# A two-helix minibinder, mutant by mutant

The starting design is a 63-residue minibinder that rests two helices against a Thermoprotei protein annotated as "ubiquitin-conjugating enzyme C-terminal fungi domain-containing protein".

Target sequence (possibly a single domain): MSGKTRTRRVEELSVLILSMAARDLFSGVGRVLVPELEAQGFSYDEIVEALNKLREEGYTIGVVGDVIKVYFEPREGARAPSR

Starting design: MSPRERRRHLKVSRELAEHLSRMGRENPGMRPFVKRIAQEFVDFAEARGLPRAAQLFKEVIAQ

This is the structural model for those sequences.
């Protein structure tokens, strides 16, 4: 019944991504599955837009396959993996 | 929960609470959504014995 604008949906999605990531932390990295967001009714385009908004706000976010990784503690010199 | 994980969670909680607080002030129509998310984090933090994190989200709800 209540409709939401795309802008409102993207704002909610950005918060949902952060909240889901914050509850599933491994070594400072939160993981969010794209299929779980799609199951809540968000399109891939909305997800990409929400990720871009989060990046503009200063969050470091990677996507590998269907997994969104939110790096709450980005590391300096991440180009040199330990092994 | 280890001390390192506790500190990390508090840092994340502070950032999220500030984000939620700003969203609720700038967009009154989103306040029900903001309160719902904040309540989930109050419950999460209390279940883990993290009262400082819980207080941050309680303040978001009260705004």
């Amino acid at each position: 019944m209540s409709g939401k604008t795309r802008t409102r949906r993207v704002e909610e999605l950005s918060v949902l991504i952060l909240s889901m990531a914050a509850r599933d932390l491994f070594s400072g990295v939160g993981r969010v599955l794209v299929p779980e967001l799609e199951a809540q009714g968000f399109s891939y385009d909305e997800i990409v837009e929400a990720l871009n908004k989060l990046r503009e706000e200063g969050y470091t976010i990677g996507v590998v396959g269907d997994v969104i990784k939110v790096y709450f503690e980005p590391r300096e010199g991440a180009r040199a993996p330990s092994r | 929960m280890s001390p390192r994980e506790r500190r990390r969670h508090l840092k994340v909680s502070r950032e999220l609470a500030e984000h939620l607080s700003r969203m609720g002030r700038e967009n009154p129509g989103m306040r029900p959504f903001v309160k719902r998310i904040a309540q989930e984090f109050v419950d999460f933090a209390e279940a883990r014995g993290l009262p400082r994190a819980a207080q941050l989200f309680k303040e978001v709800i009260a705004q």

All structures and binding outcomes here are computational estimates, and none has been measured.

Target residues are labelled as such; all others are the binder's. On helix 1, Arg8 lies along a target loop and forms a salt bridge with target Glu73, while Arg22 pairs with target Glu57. Val12, Leu16 and Met23 meet target Phe72, Leu18 and Val15, respectively. On helix 2, Met30, Phe33, Ile37, Phe41 and Phe44 follow the target helix from its Arg8 to its Arg23, which pairs with binder Glu40.

Each mutant is built on and compared with the template, the best design so far.

## 1. Met30Leu and Glu40Gln

If Met30Leu and Glu40Gln are introduced, the predicted verdict for binding is severe impairment. Met30 lies against target Arg8, Glu11 and Glu12, where branched leucine may fit differently, and glutamine lacks the charge to pair with target Arg23. The mutant cannot be placed reliably, so these remain inferences. The template stays.

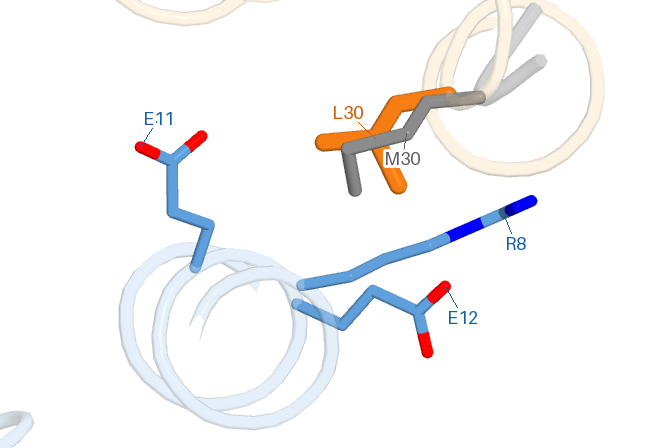
Met30Leu beside target Arg8, Glu11 and Glu12, with the old side chain gray, the new one orange and target residues blue. Dashes in these pictures mark polar contacts in a single prediction; the text counts only contacts that most of the models share.

## 2. Phe33Tyr and Glu40Gln

Phe33Tyr and Glu40Gln on the binder: predicted binding down against the template. Tyrosine adds a hydroxyl to a ring that covers target Glu12 and Val15, and the charge at position 40 is again removed. The modelled arrangement is uncertain, and neither change can be singled out.

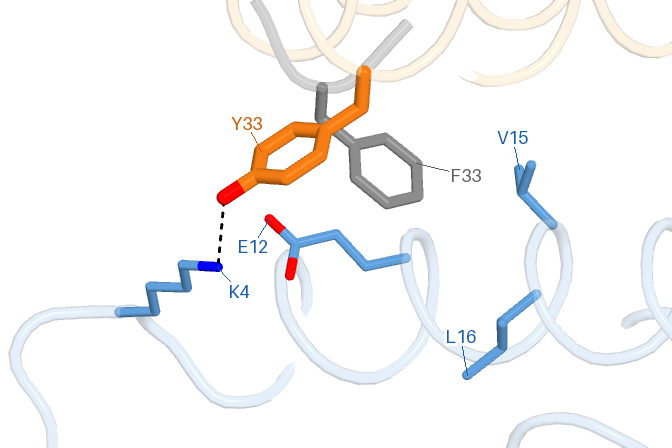
Phe33Tyr near target Glu12, Val15 and Leu16.

## 3. Leu20Arg and Glu40Leu

For the Leu20Arg and Glu40Leu mutant, computed binding strength shrinks sharply. Leu20 only grazes target Val15, but arginine would bring a charge near that nonpolar side chain. Leucine at 40 cannot bridge to target Arg23. No dependable model shows which matters more.

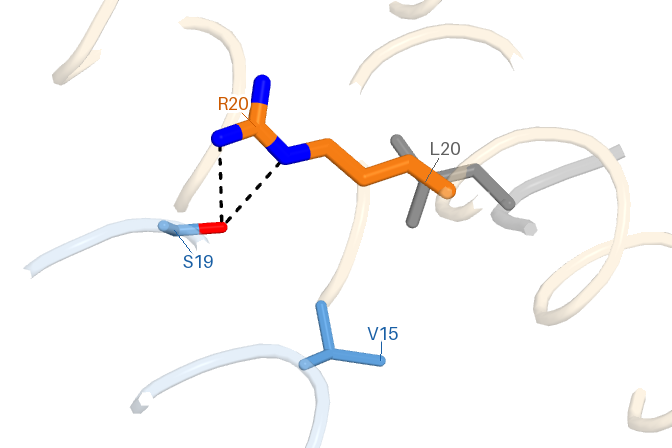
Leu20Arg near target Val15 and Ser19.

## 4. Lys11Arg and Met23Lys

With Lys11Arg and Met23Lys, the binder is predicted to bind far more avidly. Lys11 only brushes target Phe72, whereas Arg11 forms a salt bridge with target Glu73. Lys23 trades methionine's packing against target Glu11 and Val15 for bridges to target Glu11 and Glu57. Val12 also gains target Leu25, and His19 hydrogen-bonds to target Tyr59. Better charge matching is a plausible cause, though the credit cannot be divided. This mutant becomes the template.

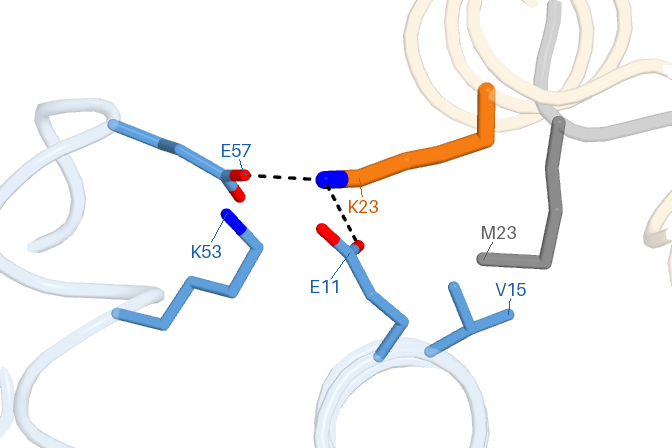
Met23Lys among target Glu11, Val15, Lys53 and Glu57.

## 5. Phe33Asn and Phe41Ile

The Phe33Asn and Phe41Ile mutant is expected to bind much less tightly than the template. Phe33 covers target Glu12 and Val15, and Phe41 covers target Ser19, Ala22 and Arg23. Smaller side chains probably give up much of that packing, although their placement is uncertain.

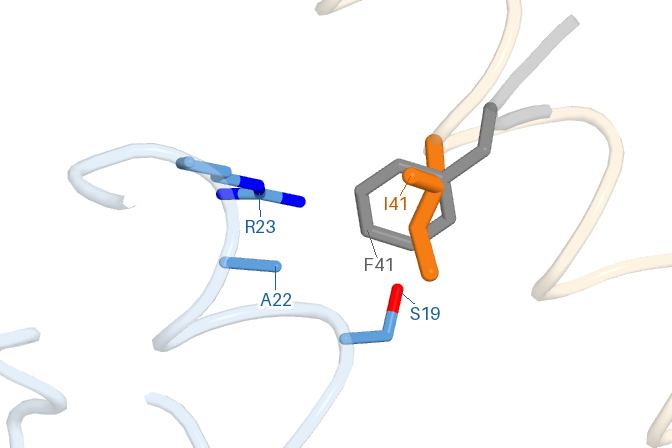
Phe41Ile opposite target Ser19, Ala22 and Arg23.

## 6. Lys23Met and Met30Leu

If Lys23Met and Met30Leu are introduced, the computed verdict is a large impairment. Methionine cannot keep the bridges to target Glu11 and Glu57, and leucine reshapes the side chain beside target Arg8, Glu11 and Glu12. This template may depend on that patch, but no reliable structure emerges to show it.

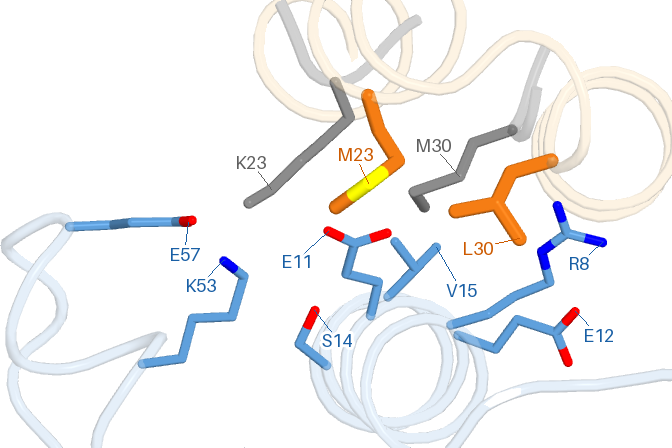
Lys23Met and Met30Leu around target Arg8, Glu11, Glu12 and Glu57.

## 7. Arg7His and Leu10Tyr

Arg7His and Leu10Tyr on the binder: predicted binding roughly flat. Neither position touches the target consistently, before or after, which probably explains the tolerance. The changes are not kept.

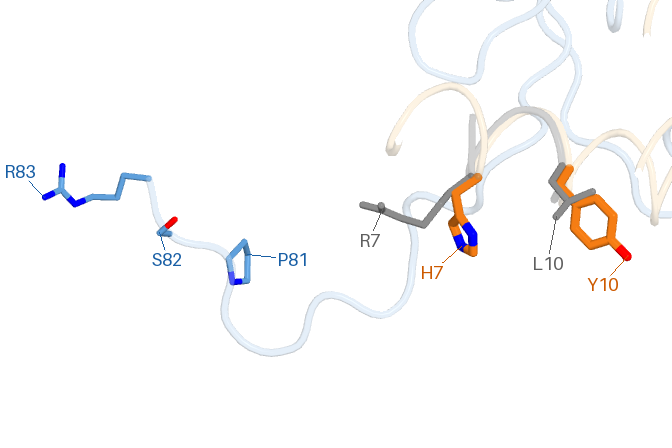
Arg7His and Leu10Tyr with target Pro81, Ser82 and Arg83.

## 8. Arg7Gln and Ile37Tyr

For the Arg7Gln and Ile37Tyr mutant, modelled binding strength falls steeply. Position 7 still makes no lasting contact. Ile37 skims target Val15 and Ser19, while tyrosine presses against both and against target Leu16. Added contact does not itself explain the loss; perhaps the ring crowds the helices.

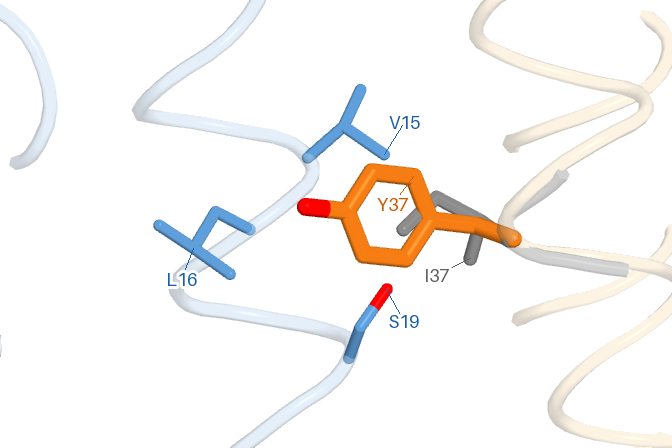
Ile37Tyr against target Val15, Leu16 and Ser19.

## 9. Met30Arg and Phe33His

With Met30Arg and Phe33His, the binder is expected to bind far less avidly. Arginine puts a positive charge where methionine meets target Arg8, and histidine offers target Val15 a smaller, more polar ring. Repulsion and poorer packing are plausible, but the mutant's position is unresolved.

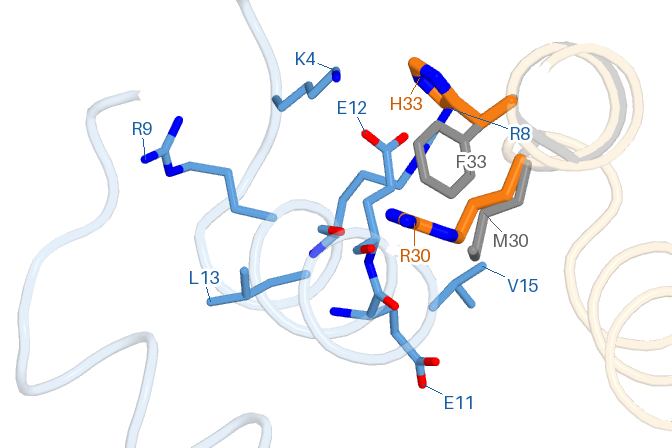
Met30Arg and Phe33His, laid onto the template's pose, near target Arg8, Glu11, Glu12 and Val15.

## 10. Arg8Asp and Glu15Ile

The Arg8Asp and Glu15Ile mutant is predicted to bind more tightly than the template. Asp8 loses the bridge to target Glu73 and only skims target Leu25, Ser27 and Gly28. Ile15, however, settles against target Tyr59 and Phe72, which glutamate scarcely reaches, and His9 gains target Leu25. Nonpolar packing may outweigh the lost bridge, though neither change is tested alone. Both pass into the new template.

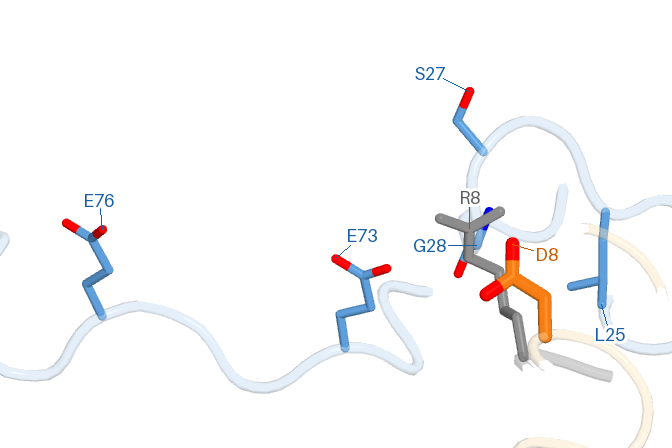
Arg8Asp beside target Leu25, Ser27, Gly28 and Glu73.

## 11. Val12Leu and Arg22Glu

If Val12Leu and Arg22Glu are introduced, the prediction is severe impairment. Val12 nestles among target Ala22, Leu25 and Phe72. Leucine loses target Ala22, and Ile15 loses target Phe72, suggesting that extra bulk wedges the surfaces apart. Position 22 has no consistent contact in either design, but its charge reversal could contribute.

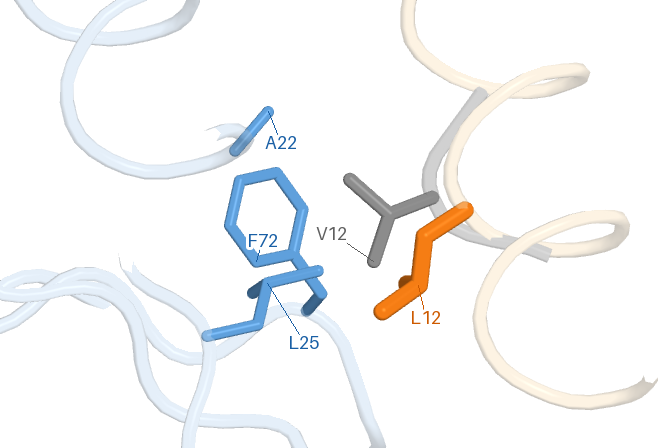
Val12Leu among target Ala22, Leu25 and Phe72.

## 12. Lys23Met and Met30Leu

Lys23Met and Met30Leu on the current template: computed binding about level. Met23 swaps the salt bridges for packing against target Glu11 and Val15, Leu30 keeps methionine's partners, and Ile37 gains target Val15. The same pair is costly in mutant 6, so the changes from mutant 10 apparently cushion it. The template stays.

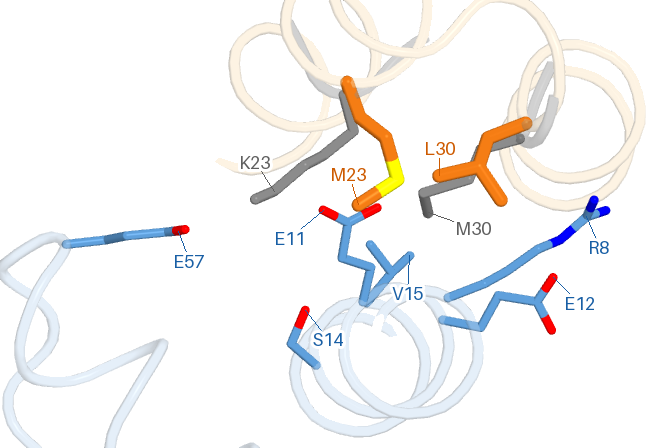
Lys23Met and Met30Leu near target Arg8, Glu11, Glu12, Val15 and Glu57.

## 13. His9Trp and Leu16Trp

For the His9Trp and Leu16Trp mutant, predicted binding strength persists. Position 9 still meets target Leu25. Trp16 keeps target Leu18 and Ser19 and adds target Val15 and Ala22, while Val12 loses that alanine. Gains and losses may cancel, and neither change is kept.

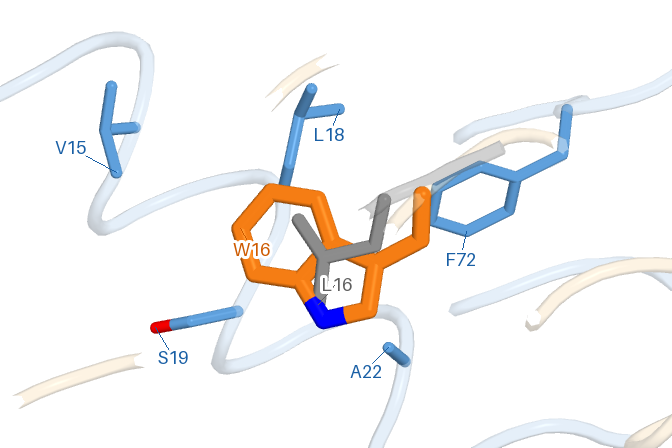
Leu16Trp over target Val15, Leu18, Ser19 and Ala22.

## 14. His19Arg and Phe33Tyr

With His19Arg and Phe33Tyr, the modelled binder holds the target far less avidly. Arg19 stays against target Leu18 and Tyr59 but exchanges the hydrogen bond to that tyrosine for a bridge to target Glu57. Tyr33 retains its packing and hydrogen-bonds to the backbone of target Glu12. Losing histidine's bond may be the cost, though both changes could contribute.

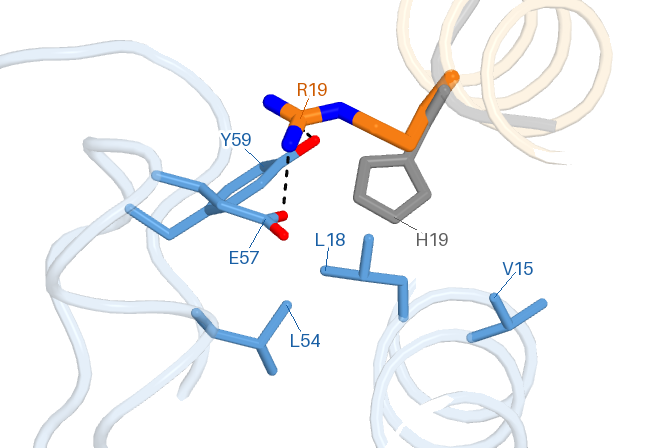
His19Arg near target Leu18, Glu57 and Tyr59.

## 15. Ile15Val and Phe44Trp

The Ile15Val and Phe44Trp mutant is expected to bind about as tightly as the template, which is retained. Valine still reaches target Tyr59 and Phe72, and tryptophan still lies against target Arg23. Similar chemistry seems sufficient at both positions.

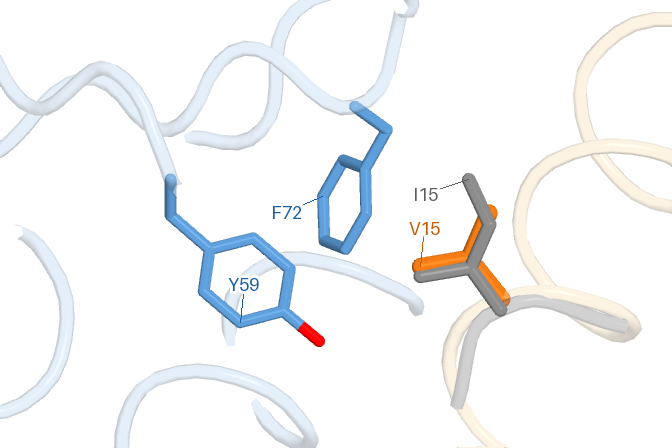
Ile15Val beside target Tyr59 and Phe72.

## 16. Ile37Thr and Phe41Ile

If Ile37Thr and Phe41Ile are introduced, the predicted verdict is essentially no change. Position 37 remains marginal, while Ile41 gives up target Ala22 and Arg23 and only grazes target Ser19. This tolerance points toward Phe33Asn as the problem in mutant 5, although the templates differ. Neither change is kept.

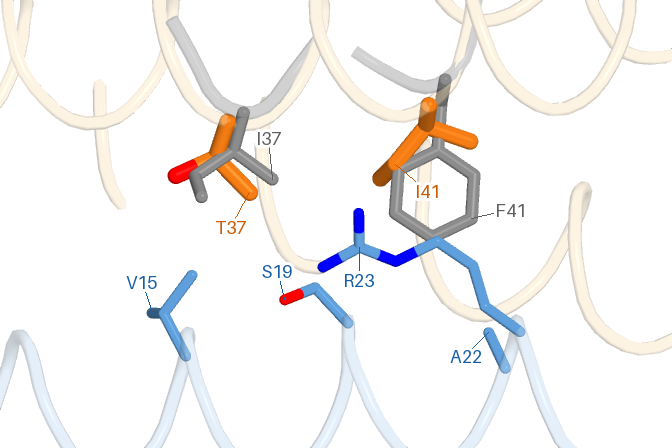
Ile37Thr and Phe41Ile along target Val15, Ser19, Ala22 and Arg23.

## 17. Met30Leu and Phe33Tyr

Met30Leu and Phe33Tyr on the binder: expected binding about flat, and the template stays. Leu30 loses target Glu12, Tyr33 gains a hydrogen bond to that residue's backbone, and His9 slips off target Leu25. Tyrosine's acceptance here strengthens the case against His19Arg in mutant 14.

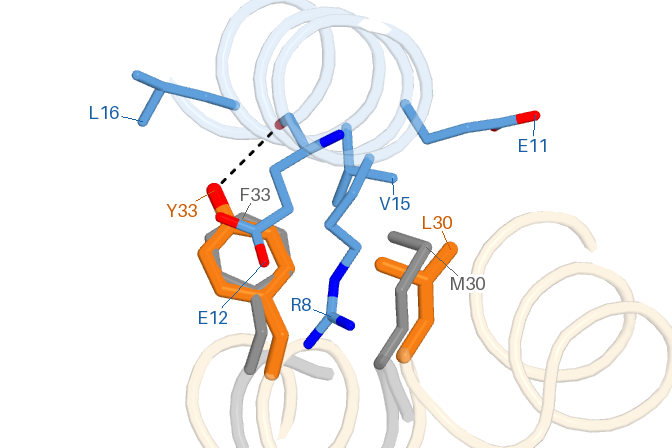
Met30Leu and Phe33Tyr near target Arg8, Glu11, Glu12 and Val15.

## 18. Asp8Ile and Glu40Lys

For the Asp8Ile and Glu40Lys mutant, computed binding strength holds about steady. Position 8 remains peripheral, Lys40 loses the bridge to target Arg23, and Ile15 loses target Tyr59. The contacts do not explain why this costs so little. The changes are not kept.

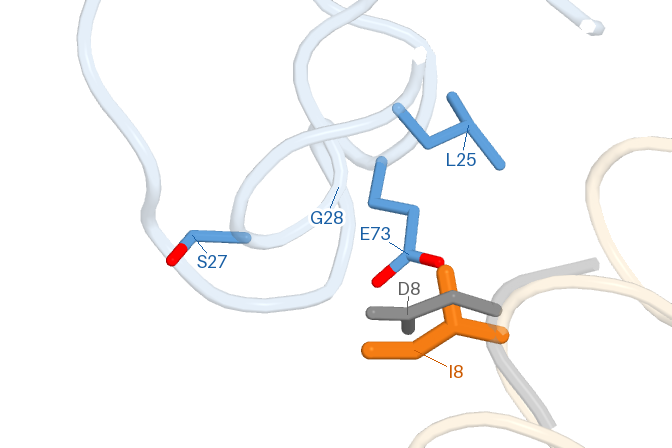
Asp8Ile beside target Leu25, Ser27, Gly28 and Glu73.

## What this target wants

The best design is mutant 10, which carries Arg8Asp, Lys11Arg, Glu15Ile and Met23Lys and is predicted to bind far better than the start.

Final design: MSPRERRDHLRVSRILAEHLSRKGRENPGMRPFVKRIAQEFVDFAEARGLPRAAQLFKEVIAQ

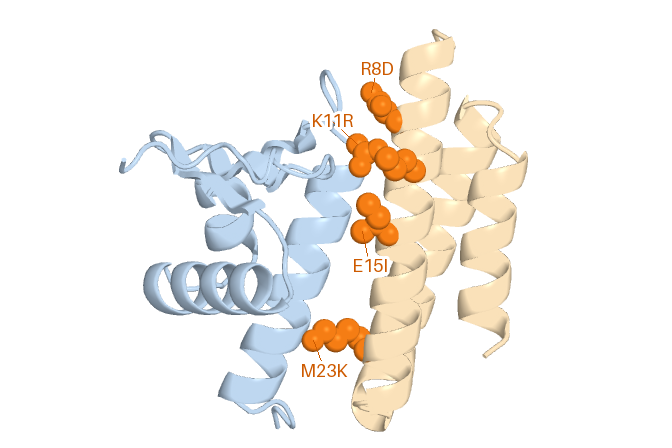
The final complex, with the target pale blue, the binder pale orange and side chains that differ from the start as orange spheres.

On helix 1, the predictions favor compact nonpolar side chains: valine at 12 among target Ala22, Leu25 and Phe72, and isoleucine or valine at 15 against target Tyr59 and Phe72. Position 16 accepts leucine or tryptophan. The favored polar residues are His19, hydrogen-bonded to target Tyr59; Arg11, which in the final model bonds to the backbone of target Phe72; and Lys23, between target Glu11 and Glu57, although the final template tolerates methionine there.

On helix 2, they favor methionine at 30 and phenylalanine at 33, covering the target helix from its Arg8 to its Val15. Glu40, Phe41 and Phe44 gather around target Arg23. The final template also accepts Leu30, Tyr33, Lys40, Ile41 and Trp44, but such tolerance may not transfer to other templates.

The predictions argue against extra bulk at 12 or 37, arginine at 19, 20 or 30, and smaller polar residues at 33. Each of these warnings is inferred from paired changes.